# Edits to a nanobody modelled against a nuclear transport factor 2 family protein

Target, a nuclear transport factor 2 family protein from Pseudomonadota: MNEAEIRAFAVDWYRKLDLHVDVAQLFPMLVSSGLEFALPEGALTTREAFAAWYAGGSVDSRAFPGVINIFFDEVHTVTHVDVSGPAERRLVNVVVNWQARRWYPPAPHSQWIGFDAFQRWEMVGDATTGGPVIARYVVDELRPMPGSPPL

Starting nanobody, numbered sequentially along the chain: EVQLVESGGGLVQAGDSLRLSCTASGRDLSYLTVAWFRQAPGKEREFVSVIRQFYGYTDYADSVRGRFSISADSAKNTVYLQMNSLKPEDTAVYYCAVIRLSDAAFYTPPQYYTHWGQGTQVTVSS

In silico complex, binder last:
Amino acid sequence: MNEAEIRAFAVDWYRKLDLHVDVAQLFPMLVSSGLEFALPEGALTTREAFAAWYAGGSVDSRAFPGVINIFFDEVHTVTHVDVSGPAERRLVNVVVNWQARRWYPPAPHSQWIGFDAFQRWEMVGDATTGGPVIARYVVDELRPMPGSPPL
Amino acid sequence: EVQLVESGGGLVQAGDSLRLSCTASGRDLSYLTVAWFRQAPGKEREFVSVIRQFYGYTDYADSVRGRFSISADSAKNTVYLQMNSLKPEDTAVYYCAVIRLSDAAFYTPPQYYTHWGQGTQVTVSS
């Protein structure tokens, strides 16, 4: 997979995240086994864990609602992509500006947040299609924009 | 590895206020689920309040809603529980506990919390 394919993949990934697409549309962009998301809030190592983080878990009066039900009007802008490493496992540095409105009921108001996210991905070819998929996704830093609430 | 230290407990009279602190080392509380639990003598440990700073989320047990307030100071890596209008039934050992946001965010009974402080005694006399 070449650098142009990886840049197109990154733009498409964030476009889908911004649209809050059904999680089934994200699964083809993820490796089928051995997945690792190292997020600041913790590691996600299965598609099921990713789906629960994304859209919410099973019914319980205290269940986490999923990030698509907390962060609204999301915009991710890819500002940097740098590709290295061997063809079979590409190392990708990604910088993305992330802005959203955060609202978790019963909060009386939504709140704008804005961050520059500094990330490292590892990308492999899908076993079936040969197209690029994410195997490892590491968020190294969320740097608040001026005026964003701190974390 | 995270370590949690509670402080601020004491003996007070009904109607008084106290502020408990939970200070962490080893991990940033901003990216954890942080909860207060309490345990009265002879009773099960019960949920009091929770904060998930990254999500801007707080919640409270019905028995304390409107009287207690949870907040955070990320610069000090500390979560606070402000307890107002204290009642004798609030007498308990108060514990702070944490779990990763990615793990506990969906189901957070006490047995799923991975690290606990030593507890701080709050005694409210009538």
């Amino acid at each position: 997979m070449n650098e142009a394919e990886i840049r197109a993949f990154a733009v498409d990934w964030y476009r889908k995240l911004d649209l809050h697409v059904d999680v089934a549309q994200l699964f083809p962009m993820l490796v089928s086994s051995g997945l690792e998301f190292a997020l600041p809030e913790g590691a996600l190592t299965t598609r099921e864990a990713f789906a629960a983080w994304y859209a919410g878990g099973s019914v319980d009066s205290r269940a986490f609602p999923g990030v698509i039900n907390i962060f609204f009007d999301e915009v991710h802008t890819v500002t940097h992509v740098d590709v290295s490493g061997p063809a079979e496992r590409r190392l990708v540095n990604v910088v993305v500006n992330w802005q959203a409105r955060r609202w978790y009921p019963p909060a009386p108001h939504s709140q704008w947040i804005g961050f520059d996210a500094f990330q490292r991905w590892e990308m492999v070819g899908d076993a079936t299609t040969g197209g690029p998929v994410i195997a490892r996704y590491v968020v190294d830093e969320l740097r608040p924009m001026p005026g964003s609430p701190p974390l | 590895e995270v370590q949690l230290v509670e402080s601020g407990g004491g003996l007070v009279q009904a109607g008084d206020s106290l502020r408990l602190s939970c200070t962490a080392s080893g991990r940033d509380l901003s990216y954890l689920t942080v909860a207060w639990f309490r345990q009265a003598p002879g009773k099960e440990r019960e949920f009091v309040s929770v904060i998930r700073q990254f999500y801007g989320y707080t919640d409270y047990a019905d028995s304390v809603r409107g009287r207690f307030s949870i907040s955070a100071d990320s610069a000090k890596n500390t979560v606070y529980l402000q307890m107002n209008s204290l009642k004798p039934e609030d007498t308990a050992v108060y514990y702070c506990a944490v779990i990763r946001l990615s793990d506990a965010a969906f189901y957070t009974p006490p047995q799923y919390y991975t690290h606990w402080g030593q507890g701080t005694q709050v005694t409210v006399s009538s």

All structures and binding outcomes here are model predictions, and none has been measured in an assay.

1. Asp59→Asn, in the binder's CDR2, is predicted to impair binding relative to the starting design. Asp59 has no stable contact with the target, yet replacing its carboxylate with a neutral amide leaves the model unable to place the binder reliably. The contacts do not explain this, and the starting design remains the incumbent.

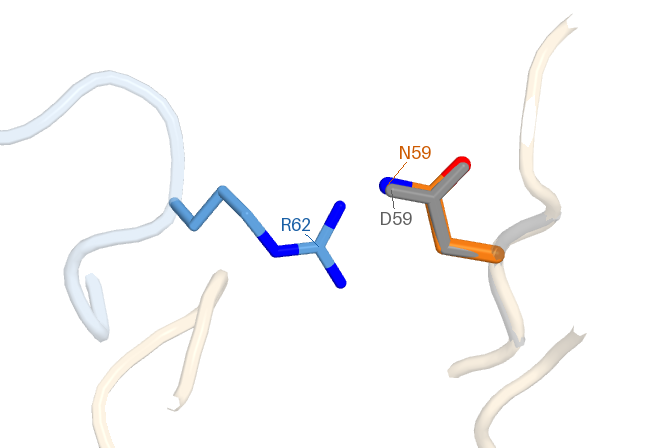
Asp59→Asn, overlaid on the earlier pose beside target Arg62, with the old side chain in gray, the new one in orange and the target in blue. Dashes in these pictures mark polar contacts in a single prediction; some don't hold up in repeat predictions, and the text doesn't count them.

2. Asp103→Glu, in CDR3, gives a poorer predicted binder and is dropped. The edit keeps the charge and lengthens a side chain that makes no consistent target contact. The modelled pose becomes uncertain, possibly through an effect on the loop itself.

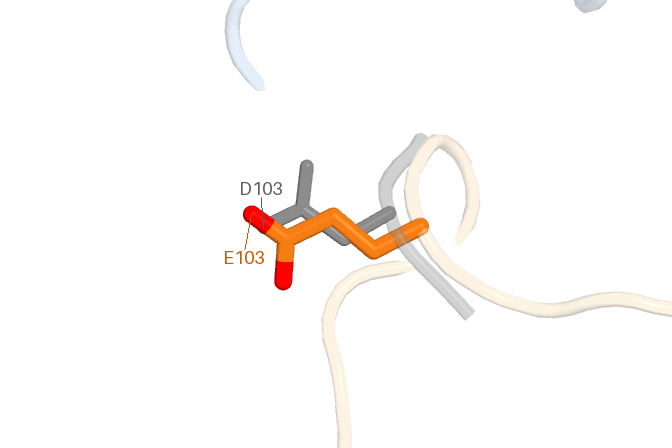
Asp103→Glu, overlaid on the earlier pose, with no target residue close enough to draw.

3. Ser102→Ala, in CDR3, is expected to enhance affinity, and the variant becomes the incumbent. Ser102 lies against target Gly42 and hydrogen-bonds to the backbone of target Glu41 through both its own backbone and its hydroxyl. Alanine gives up the hydroxyl bond, keeps the backbone bond and packs against both residues. A small nonpolar group apparently suits this spot better, perhaps because burying a hydroxyl costs more than its bond returns.

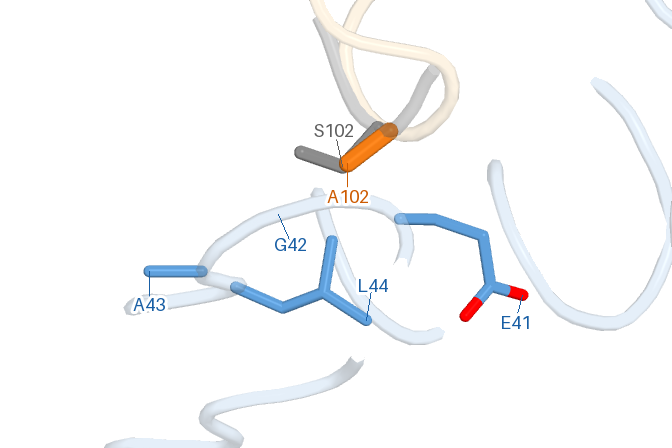
Ser102→Ala with target Glu41, Gly42, Ala43 and Leu44.

4. With Tyr31→Phe, in CDR1, predicted affinity rises, and the edit is kept. Both rings rest on target Pro40, Leu142 and Leu151, nonpolar side chains that probably offer little to a hydroxyl. Binder Gln53 also gains a hydrogen bond to the backbone of target Leu151.

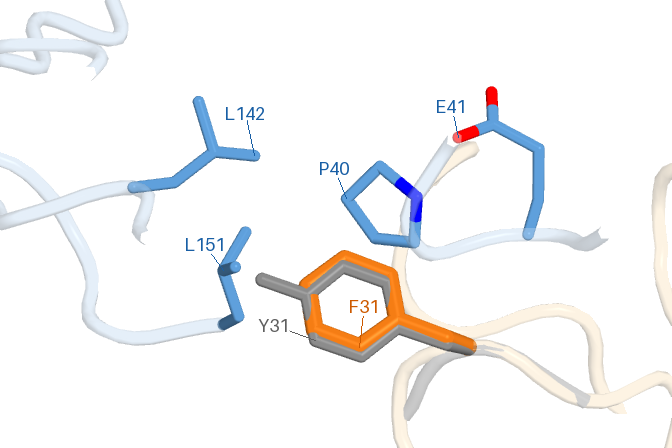
Tyr31→Phe with target Pro40, Glu41, Leu142 and Leu151.

5. Phe31→Ile is predicted to bind far worse than the incumbent, so Phe31 stays. The ring's packing against target Pro40, Leu142 and Leu151 gives way to a complex the model cannot confidently define. Isoleucine is hydrophobic but shorter and branched near the backbone, which suggests that this patch needs the reach and flat face of a ring.

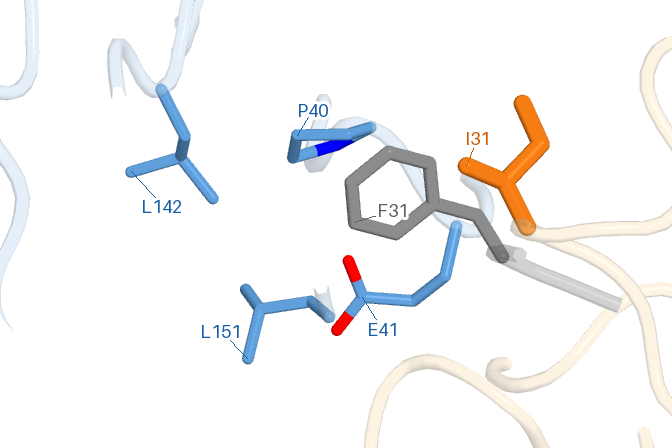
Phe31→Ile with target Pro40, Glu41, Leu142 and Leu151.

6. Tyr55→Leu, in CDR2, is expected to reduce affinity sharply and is rejected. In the incumbent, Tyr55 hydrogen-bonds to target Glu41 and sits among target Phe64, Val67, Ile70, Phe71 and Tyr104. With leucine, no dependable pose emerges. The ring and hydroxyl go together, so this variant cannot separate their roles.

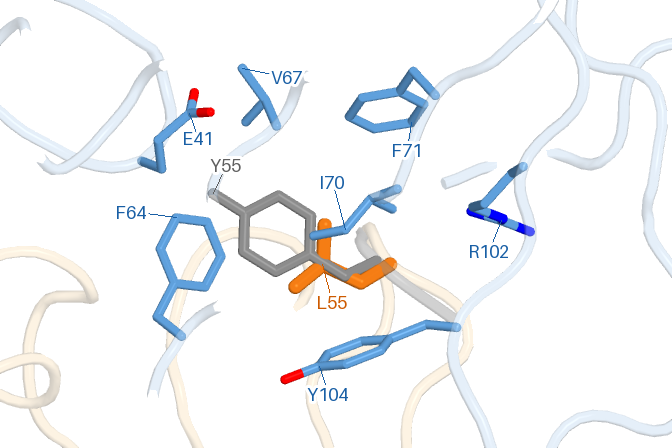
Tyr55→Leu, overlaid on the earlier pose, with target Glu41, Phe64, Val67, Ile70, Phe71, Arg102 and Tyr104.

7. Asp59→Glu is predicted to bind worse and is not retained. Neither side chain touches the target consistently. Since asparagine also fares poorly here, neither aspartate's charge nor its size seems sufficient alone, though the contacts reveal no reason.

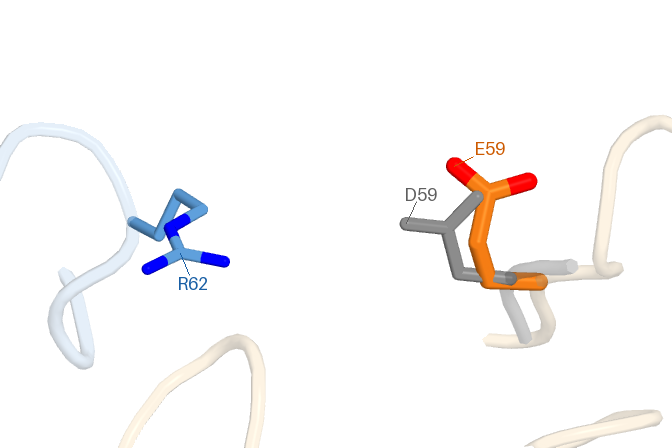
Asp59→Glu beside target Arg62.

8. Asp28→Asn, in CDR1, yields a better predicted binder and a new incumbent. Aspartate has no lasting target contact, whereas asparagine grazes target Leu151. Binder Ser74, in the framework, now meets target Pro150 and Leu151, while binder Gln53 loses its packing and hydrogen bond with Leu151. Because Leu151 ends the target chain, removing a negative charge may ease repulsion from its terminal carboxylate.

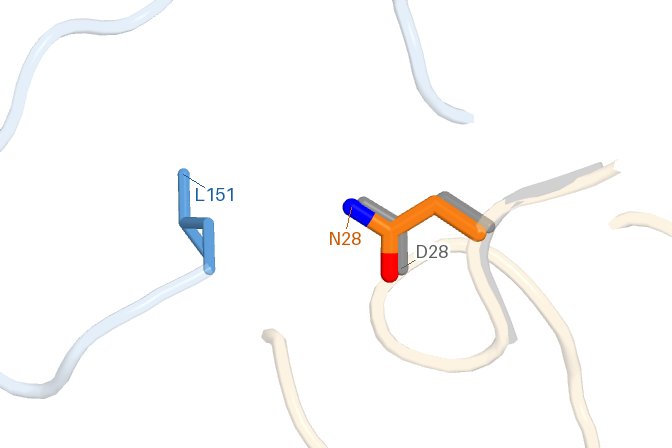
Asp28→Asn beside target Leu151.

9. Predicted affinity falls steeply with Phe31→Val, and the incumbent stands. Valine still touches target Pro40 but no longer reaches Leu142 or Leu151. Binder Ser74 also leaves target Pro150 and Leu151, and binder Phe54 leaves target Glu41. As with isoleucine, a short, branched side chain seems unable to span the patch.

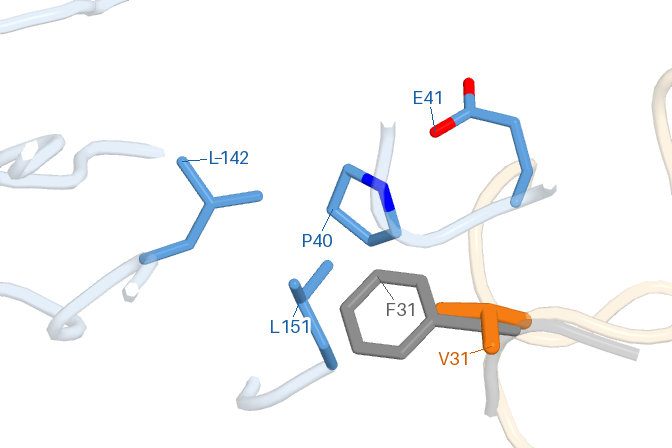
Phe31→Val with target Pro40, Glu41, Leu142 and Leu151.

10. Leu101→Lys, in CDR3, is predicted to impair binding and is discarded. Lysine preserves the backbone hydrogen bond with target Glu41 but loses leucine's packing against that residue, and forms no salt bridge in exchange. Contacts in CDR2 also rearrange, with binder Phe54 trading target Glu41 and Phe71 for Phe115. Nonpolar contact with Glu41 appears more useful here than an opposite charge.

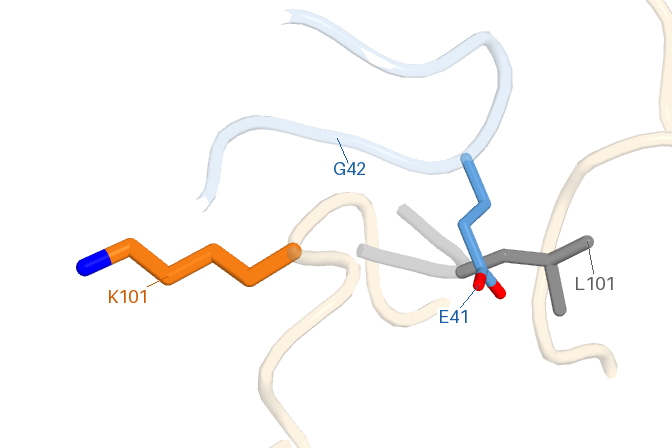
Leu101→Lys, with the earlier binder overlaid on the new pose, beside target Glu41 and Gly42.

11. Tyr55→Phe makes a much poorer predicted binder, so tyrosine remains. Phenylalanine retains the ring that lies among target Phe64, Val67, Ile70, Phe71 and Tyr104, but cannot hydrogen-bond to target Glu41, and the model finds no convincing pose. Together with the leucine variant, this suggests that the hydroxyl matters at position 55.

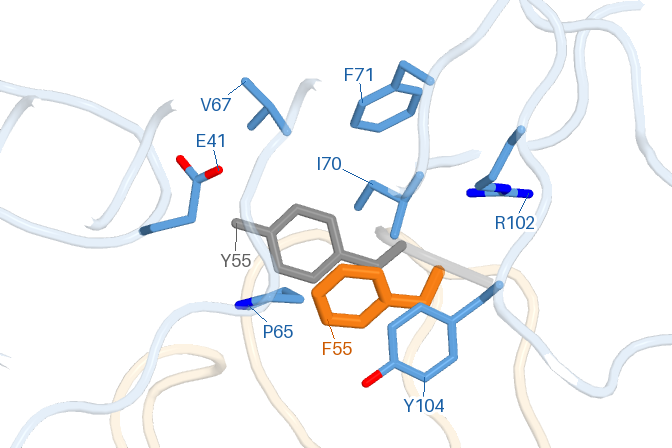
Tyr55→Phe with target Glu41, Pro65, Val67, Ile70, Phe71, Arg102 and Tyr104.

12. Phe106→Tyr, in CDR3, leaves predicted affinity about the same and is not adopted. Phenylalanine only brushes target Ala63 and Phe64, and tyrosine makes no persistent contact. Such light packing probably contributes little in this incumbent.

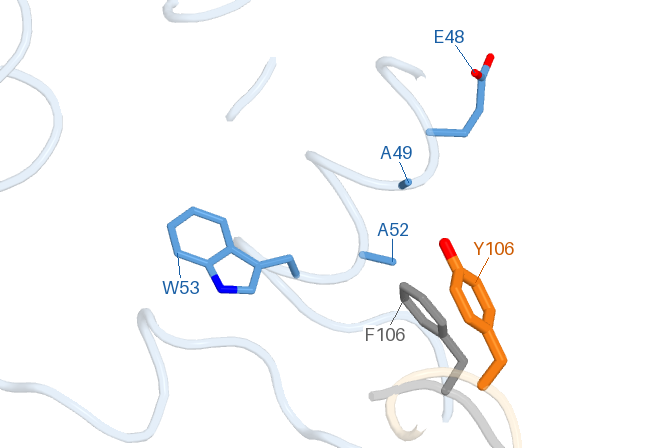
Phe106→Tyr with target Glu48, Ala49, Ala52 and Trp53.

13. Ala105→Tyr, in CDR3, is predicted to bind about as well as the incumbent, which is retained. Alanine has no regular target contact, while the larger ring reaches target Arg62. Binder Tyr55 meanwhile loses its hydrogen bond to target Glu41, and the two changes may offset each other.

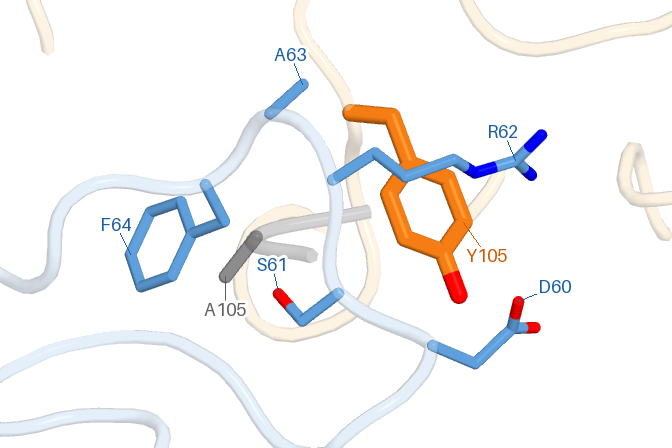
Ala105→Tyr, with the earlier binder overlaid on the new pose, beside target Asp60, Ser61, Arg62, Ala63 and Phe64.

14. Gln111→Glu, in CDR3, has little effect on predicted binding and is set aside. Neither the amide nor the acid engages the target steadily. Binder Phe106 gains a backbone hydrogen bond with target Arg62 and packing against target Tyr104, so added contacts need not bring a predicted gain.

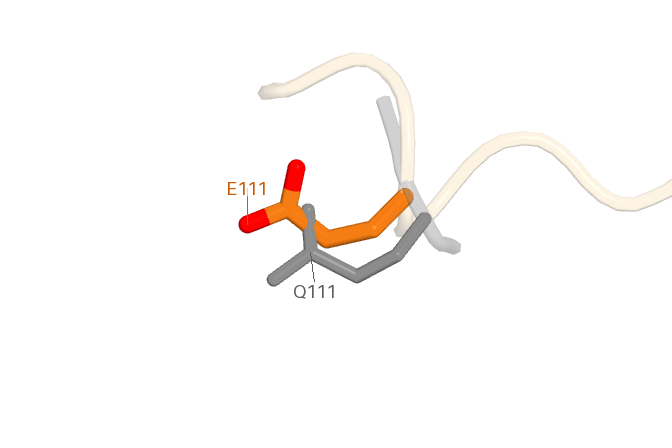
Gln111→Glu, with no target residue close enough to draw.

15. Tyr107→Pro, in CDR3, is predicted to improve binding and is carried forward. Neither residue makes a stable target contact, but proline restricts the backbone and may hold the loop in a favorable shape. Binder Phe106 gains a backbone hydrogen bond with target Ala63, while binder Ala105 meets target Arg62 and binder Phe54 meets target Phe115. Binder Tyr55 loses contact with target Tyr104 and its hydrogen bond to Glu41, so that bond may not fully explain the preference for tyrosine.

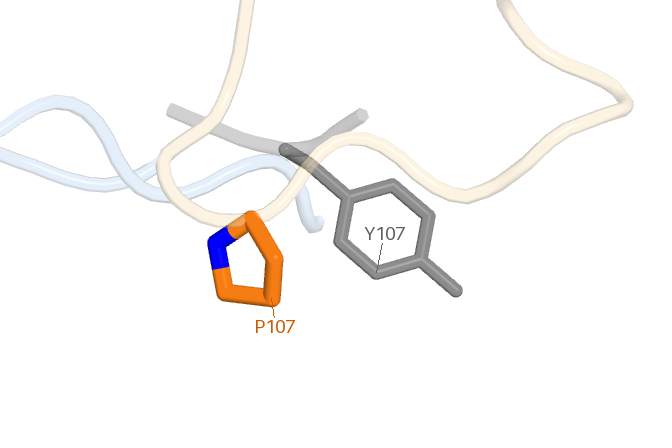
Tyr107→Pro, with the earlier binder overlaid on the new pose and no target residue close enough to draw.

The best design combines Asp28→Asn, Tyr31→Phe, Ser102→Ala and Tyr107→Pro. It is predicted to bind far better than the starting nanobody, with a confidently modelled interface.

Final nanobody: EVQLVESGGGLVQAGDSLRLSCTASGRNLSFLTVAWFRQAPGKEREFVSVIRQFYGYTDYADSVRGRFSISADSAKNTVYLQMNSLKPEDTAVYYCAVIRLADAAFPTPPQYYTHWGQGTQVTVSS

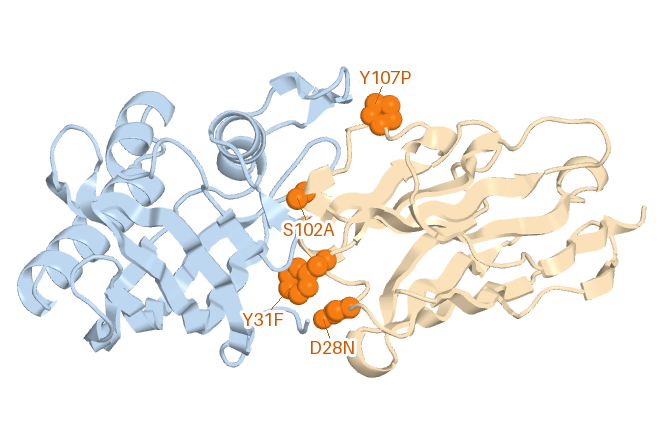
The final complex, with the target in pale blue, the binder in pale orange and side chains that differ from the start as orange spheres.

Against this target, the predictions favor aromatic side chains on its nonpolar surfaces. Binder position 31 does best with phenylalanine, covering target Pro40, Leu142 and Leu151, and position 55 with tyrosine, against target Ile70 and Phe71. Binder Phe54, which is never varied, packs broadly against target residues including Trp98, Phe115 and Leu142, and hydrogen-bonds through its backbone to target Arg102.

In CDR3, the predictions favor nonpolar Leu101 and small Ala102, both with backbone hydrogen bonds to target Glu41, along with a proline at 107 that probably shapes the loop. Neutral Asn28 is preferred near the target's C-terminus, while the edits tried at 105, 106 and 111 make little difference.

The predictions disfavor isoleucine or valine at 31, leucine or phenylalanine at 55, and lysine at 101. They also favor leaving binder Asp59 and Asp103 in place, since even conservative replacements lower predicted affinity without any evident loss of a direct contact.